# Nanobody recognition of a bacterial GIY-YIG nuclease family protein

The target was a bacterial protein of the GIY-YIG nuclease family, possibly a single domain of it. The site lay toward its C-terminal end, on helices and adjoining loops that mixed hydrophobic and polar side chains.

Target sequence: MADQDLMMVREIANELGRSKSHIHRVVERLGIEILKQKGERTRGQIAHFIRADDYPRILEDLTPSSDEESAHEALHGTGSFYLICLEPDLDPNRFKVGFGADVNERLRRHKTSAPFARIIKTWPCKALWEKTAIDCVSQGCERLHTEVFRAENIGDVLGRGDSFFGLMPEPMDSEP

Starting nanobody: EVQLVESGGGLVQAGGSLRLSCVASGIDFGEYPSAWYRQPPGNERDWVATIGESRTVSADSVKGRFTVSRDNAKNTLYLQMNSLEPEDTATYYCWDAQNDIWGQGTLVTVSS

Predicted starting complex, target first:
């Protein structure tokens, strides 16, 4: 198959103003074959391509037709993983972790019951990574509630977060 | 379609070693981070290690005993487990960060 008959998924996403994640979901839903190639176009990295003949099918699918597609996109969105200390002065090792598109809104809701709550750090994150990120940073911590933990040293939790997200790719879906 | 298949599990005595494999199709391990997890019988899933492009991060409980590696030509992720202890008994899973998918798992049983 000649390279001129192929379109790179990353370039398709950029041209259409959508995330790579969104284009991959559309490709999967439509049953379009993903081709893996590397060469000069990809600077020696393996990248995902589709046949150019399949591109119009992607364009047609992206035409808004129902609210179900909007709900599907919300499930796969991007945002930030946050580490919030609920009582920084009295219980500095009790913390909450999670994911949100708007971390300031999440903090505001927590301040209803924890008025001194403070964001310790955020990391760019995809929604799909939330559970595994929580598992990593909370390892060895006492679970107090669903997403609330007590560490022996909150610095270790912060360090695990830095290490975990340092291995993750940039969340391309974080762009509007 | 994206698919992950783990293998290499089995019964081993304490102090022994095993190497687990995870073969992927539909994704390229060298392009996106991958991870090993384990679920001990009757317990929640525990993170074991994540491998990025060239670096790994491992849980404290397995540092020095477990080594993660990747063979991009075979699109295979490996977990070398040494100095196994009964506490390492679990079903081991590999996980793909791009698609949030898991393999079926491979059971490791460490006897005393």

Residues were numbered sequentially along each chain, not by an antibody scheme. The nanobody began with CDR2 against the target's Leu167, CDR3 against Leu128 and Thr132, and framework residues Tyr37 and Trp47 against Asp135.

No experiment supported these structures or binding outcomes; all were computed. Each design made one change to the best nanobody so far, called the parent, and was compared with it.

## Trp95 to Gly

The nanobody's Trp95, in CDR3, rested on the target's Thr132. With glycine there, computed binding went down, and no reliable pose emerged. Removing the broad indole ring probably left a gap against the helix.

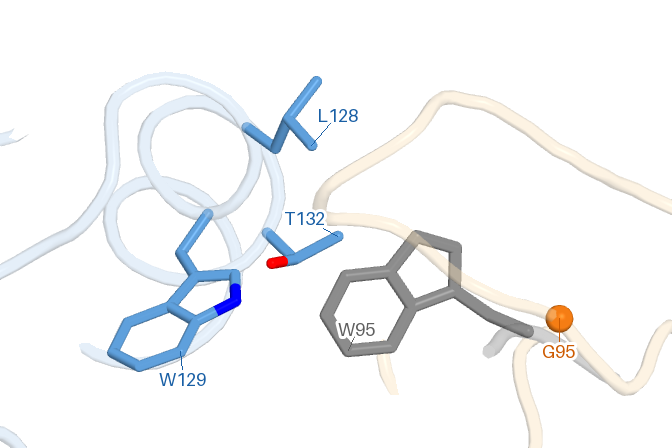
Trp95 to Gly, overlaid on the parent's pose near Leu128, Trp129 and Thr132, with the old side chain gray, the new one orange and target residues blue. The close-ups each come from a single predicted structure, whose polar contacts are dashed; only those that persist from model to model count as bonds in the text.

## Ala59 to Ser

Ala59 of CDR2 grazed the target's Gln139. Serine left predicted binding about level, and the parent stayed. The pose was uncertain, so any role for the hydroxyl remained unknown.

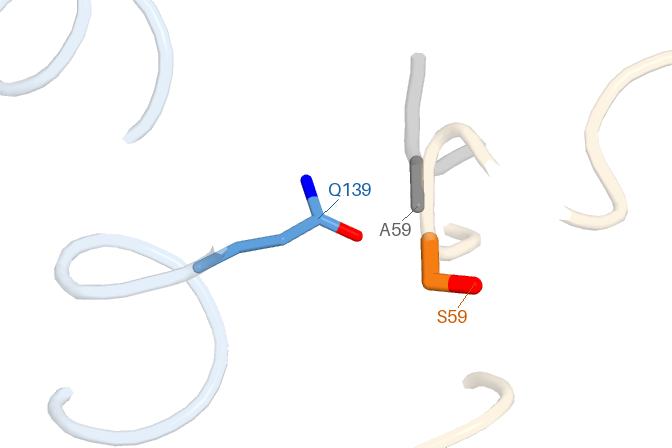
Ala59 to Ser beside the target's Gln139.

## Thr56 to Ser

Thr56 in CDR2 only brushed the target's Leu167. On its replacement by serine, the modelled interface improved, and this design became the parent. Ser56 touched Leu167 just as lightly, but the pose shifted and the nanobody's Asp60 gained a backbone hydrogen bond to the target's Gln139. The benefit was probably indirect, with the unbranched residue letting the loop settle differently.

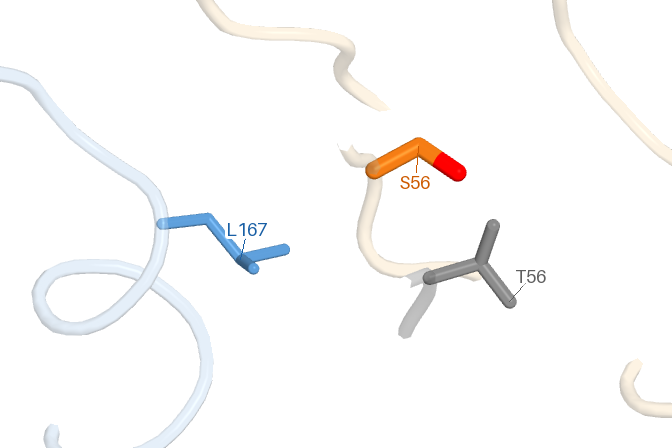
Thr56 to Ser beside the target's Leu167.

## Pro33 to Ser

Pro33 of CDR1 lay against the target's Met168. Serine was predicted to diminish binding and was discarded. It kept that contact and added a hydrogen bond to the backbone of Leu167, which apparently did not make up for losing proline's nonpolar ring.

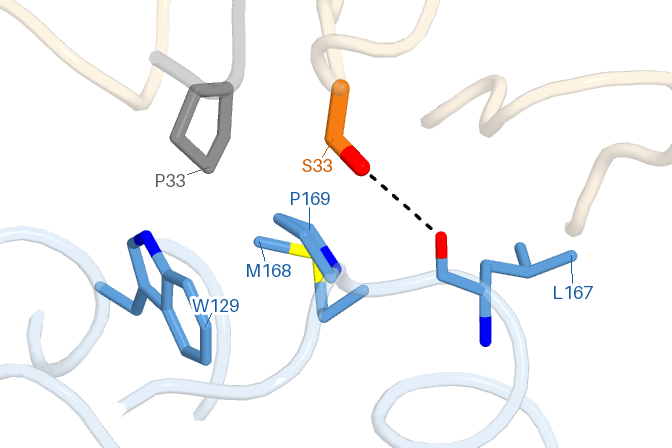
Pro33 to Ser near the target's Trp129, Leu167, Met168 and Pro169.

## Ala97 to Gly

In CDR3, Ala97 made glancing contact with the target's Leu128. Computed binding held roughly steady with glycine, and the parent was retained. The contact stayed marginal, suggesting that the methyl group contributed little.

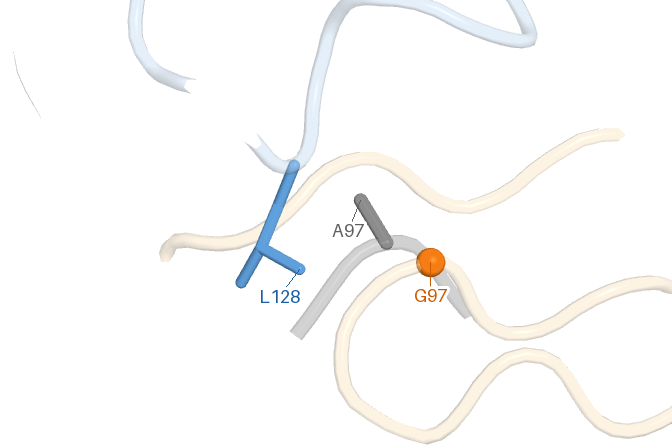
Ala97 to Gly beside the target's Leu128.

## Val57 to Phe

Val57 of CDR2 sat against the target's Ser163 and Leu167. The modelled interface deteriorated with phenylalanine, so valine stayed. The ring kept both partners and also reached Cys136, Arg160 and Phe164. These extra contacts may have reflected crowding where valine already fitted.

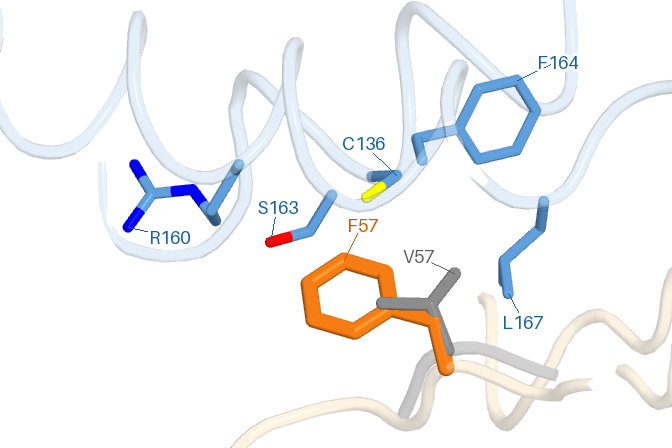
Val57 to Phe among the target's Cys136, Arg160, Ser163, Phe164 and Leu167.

## Pro33 to Tyr

Tyrosine was next placed at CDR1 position 33, where proline met the target's Met168. Computed binding went down sharply, and the design was dropped. No dependable pose was found; the long, rigid, polar-tipped side chain may not have fitted.

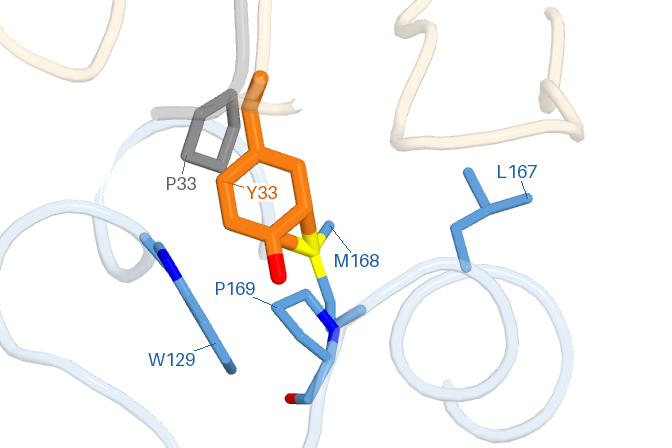
Pro33 to Tyr near the target's Trp129, Leu167, Met168 and Pro169.

## Pro33 to Asn

The same proline, still against the target's Met168, was changed to asparagine. This was predicted to diminish binding greatly and was rejected. The pose was unresolved, but the results for serine, tyrosine and asparagine together suggested that polar groups suited this spot poorly.

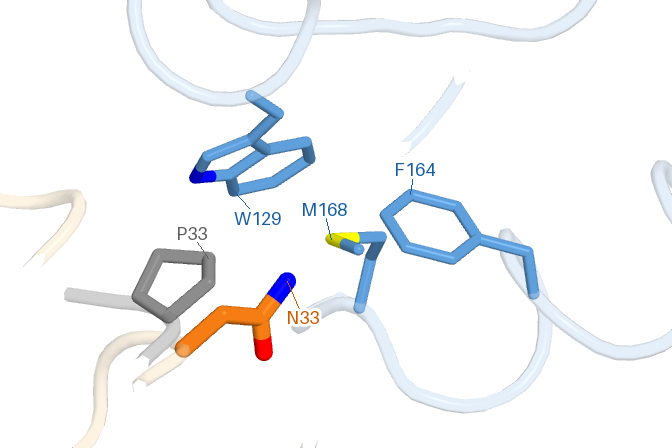
Pro33 to Asn near the target's Trp129, Phe164 and Met168.

## Ser56 to Arg

Ser56 of CDR2 skimmed the target's Leu167. With arginine, the modelled interface deteriorated severely and no settled pose remained, so serine was kept. A long, charged side chain plausibly disturbed a loop that had preferred serine even to threonine.

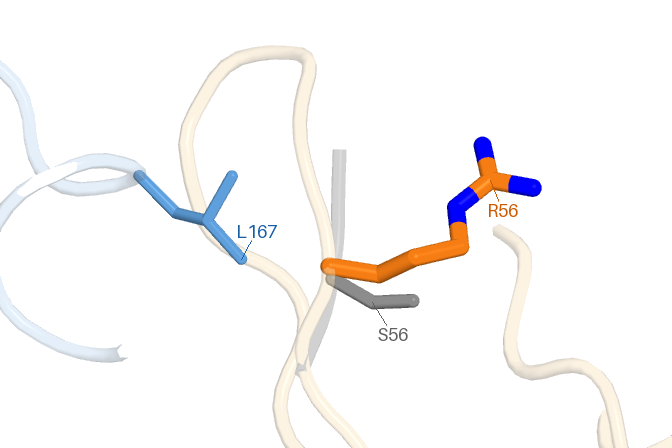
Ser56 to Arg, overlaid on the parent's pose near the target's Leu167.

## Thr50 to Asp

In the parent, Thr50 of CDR2 leaned on the target's Phe164. Aspartate sent computed binding far down and was not adopted. The model offered no trustworthy pose, though burying a carboxylate beside an aromatic ring would likely have been costly.

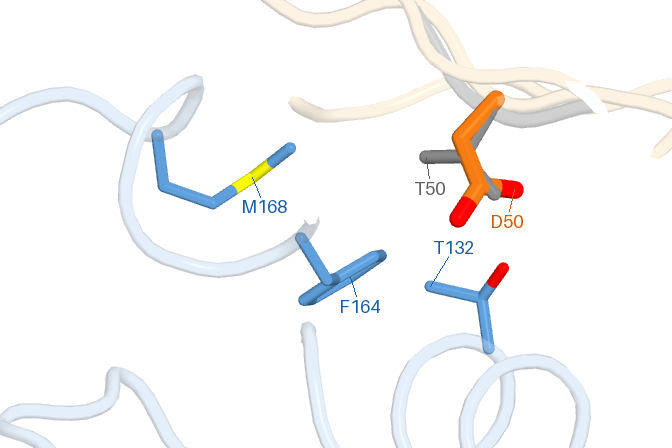
Thr50 to Asp, overlaid on the parent's pose near the target's Thr132, Phe164 and Met168.

## Arg55 to Trp

Arg55 in CDR2 hydrogen-bonded to the backbone of the target's Gly166 and lay along Leu167. Tryptophan was predicted to diminish binding heavily, and the parent stood. No clear pose formed. A rigid indole probably could not reproduce arginine's flexible reach to the backbone.

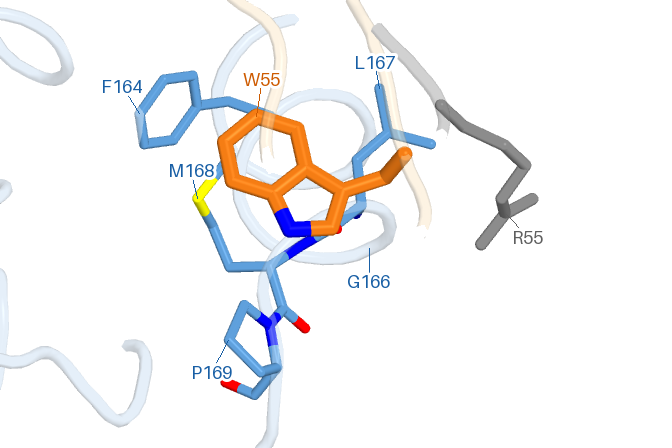
Arg55 to Trp, overlaid on the parent's pose near the target's Gly166, Leu167 and Met168.

## Ala35 to Arg

Ala35 of CDR1 had no consistent contact with the target. When it became arginine, the modelled interface deteriorated drastically, and alanine was retained. With no credible pose, contacts could not explain the loss, although there may have been no room for a large charged group.

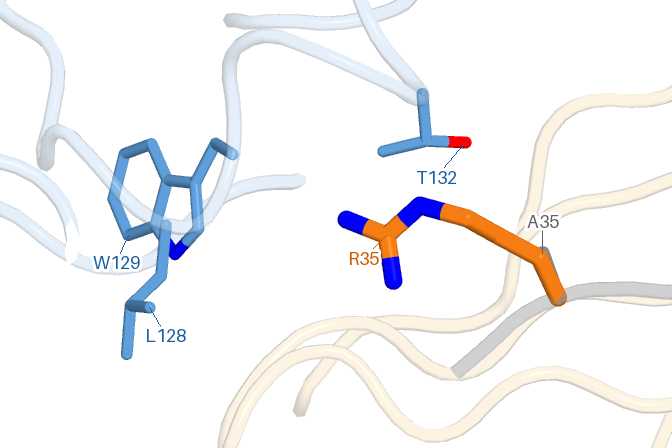
Ala35 to Arg, overlaid on the parent's pose near the target's Leu128, Trp129 and Thr132.

## Gly52 to Phe

Gly52 in CDR2 scarcely reached the target's Leu167. With phenylalanine, computed binding went up greatly, and the change joined Ser56 in a new parent. The ring packed against Met168 and Pro169, while the nanobody's Arg55 gained a hydrogen bond to the backbone of Leu167. Phenylalanine likely covered a nonpolar patch that glycine had left open.

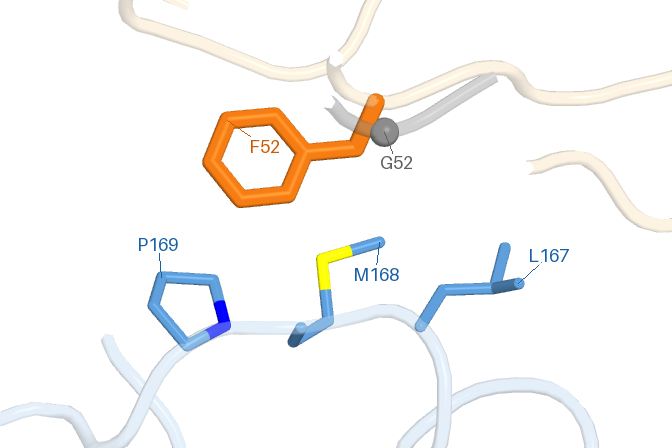
Gly52 to Phe, with the earlier nanobody overlaid on the new pose near the target's Leu167, Met168 and Pro169.

## Pro33 to Leu

Pro33 of CDR1 now rested on the target's Trp129. Leucine made little difference to predicted binding and was not carried forward. It contacted both Trp129 and Met168, and the nanobody's Trp47 gained a hydrogen bond to the target's Thr132. Its tolerance fitted a preference for moderate aliphatic side chains, although the other replacements had been tried in an earlier parent.

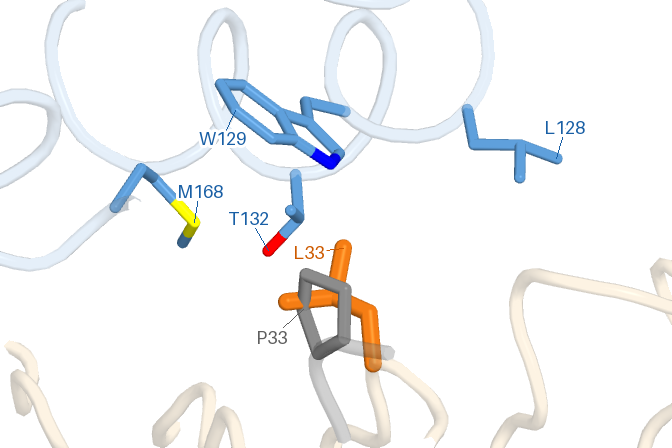
Pro33 to Leu near the target's Leu128, Trp129, Thr132 and Met168.

## Thr50 to Asn

By this stage, Thr50 of CDR2 hydrogen-bonded to the target's Thr132 and packed against it and Phe164. The modelled interface deteriorated with asparagine, so threonine stayed. Asn50 kept those interactions and reached Met168, and the nanobody's Tyr37 gained a hydrogen bond to Thr132, but Phe52 lost its packing on Met168. Like aspartate, asparagine may have been too polar and wrongly shaped for this space.

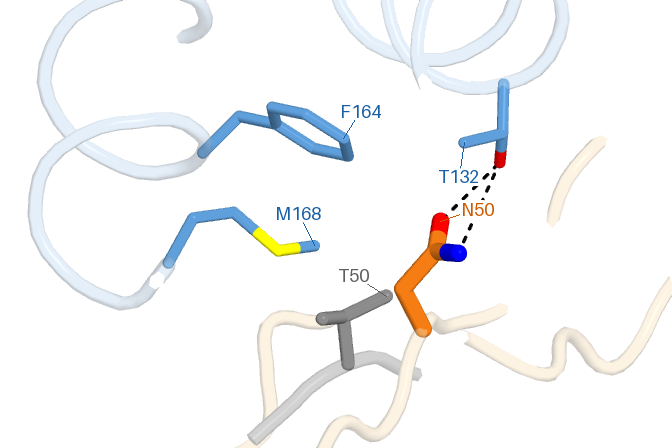
Thr50 to Asn near the target's Thr132, Phe164 and Met168.

## Ala59 to Pro

Ala59 of CDR2 still sat at the fringe of the target's Gln139. Proline was predicted to diminish binding steeply and was set aside. Its own contact stayed faint, but neighboring Asp60 lost both its backbone hydrogen bond to Gln139 and a salt bridge with the target's Arg160. Unlike serine, proline restricts the backbone, which probably moved Asp60 out of position.

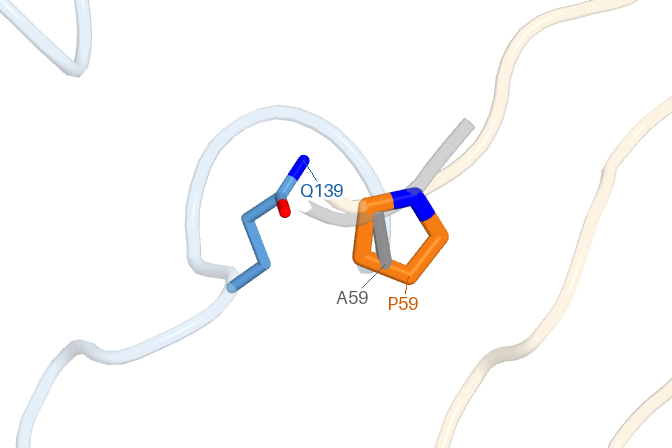
Ala59 to Pro beside the target's Gln139.

## Asp100 to Gln

Asp100 in CDR3 lightly touched the target's Lys131. Glutamine was predicted to boost binding and was kept. It packed against Leu128 and hydrogen-bonded to that residue's backbone. The longer, neutral side chain, able to donate a hydrogen bond, apparently offered more than a negative charge loosely placed near lysine.

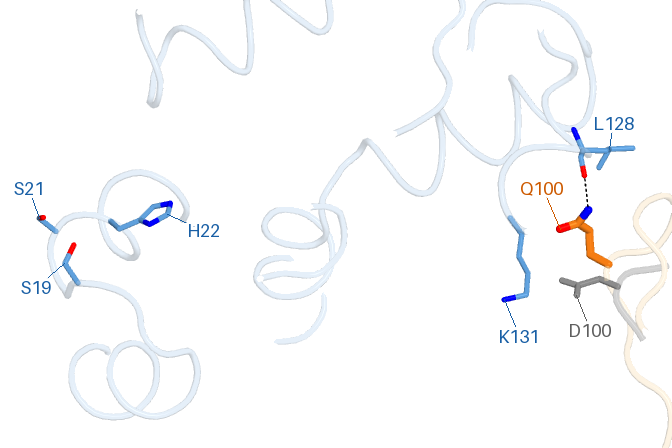
Asp100 to Gln near the target's Leu128 and Lys131.

## The resulting nanobody

The best design combined Thr56 to Ser, Gly52 to Phe and Asp100 to Gln. Its computed binding was far above that of the starting nanobody, and its interface was modelled with confidence.

Final sequence: EVQLVESGGGLVQAGGSLRLSCVASGIDFGEYPSAWYRQPPGNERDWVATIFESRSVSADSVKGRFTVSRDNAKNTLYLQMNSLEPEDTATYYCWDAQNQIWGQGTLVTVSS

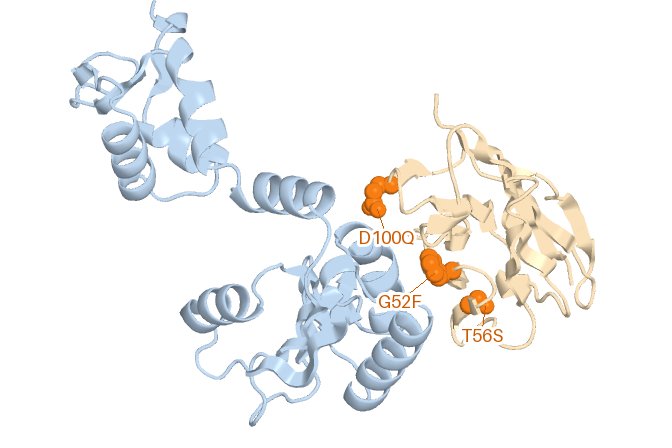
The final complex, with the target pale blue, the nanobody pale orange and side chains differing from the start as orange spheres.

## What the target asked of a binder

The predictions favored close nonpolar cover of the target's Phe164 and Leu167 to Pro169. On the nanobody, this meant an aromatic ring at 52, compact threonine at 50 and valine at 57, and proline or leucine at 33, facing Trp129 and Met168. Bulky Trp95 covered the target's Lys131 and Thr132, while framework Tyr37 and Trp47, never varied, met Asp135.

The favored polar groups had definite partners on the target: Thr50 bonded to Thr132, Arg55 to the Leu167 backbone, Gln100 to the Leu128 backbone, and Asp60 to Gln139 and Arg160. Small residues suited nanobody positions 35, 56 and 59.

The models argued against polar replacements at 33, aspartate or asparagine at 50, arginine at 35 or 56, aromatic bulk at 55 or 57, proline at 59, and glycine at 95. Added contacts alone did not ensure better predicted binding; they seemed to help when the neighboring fit was preserved.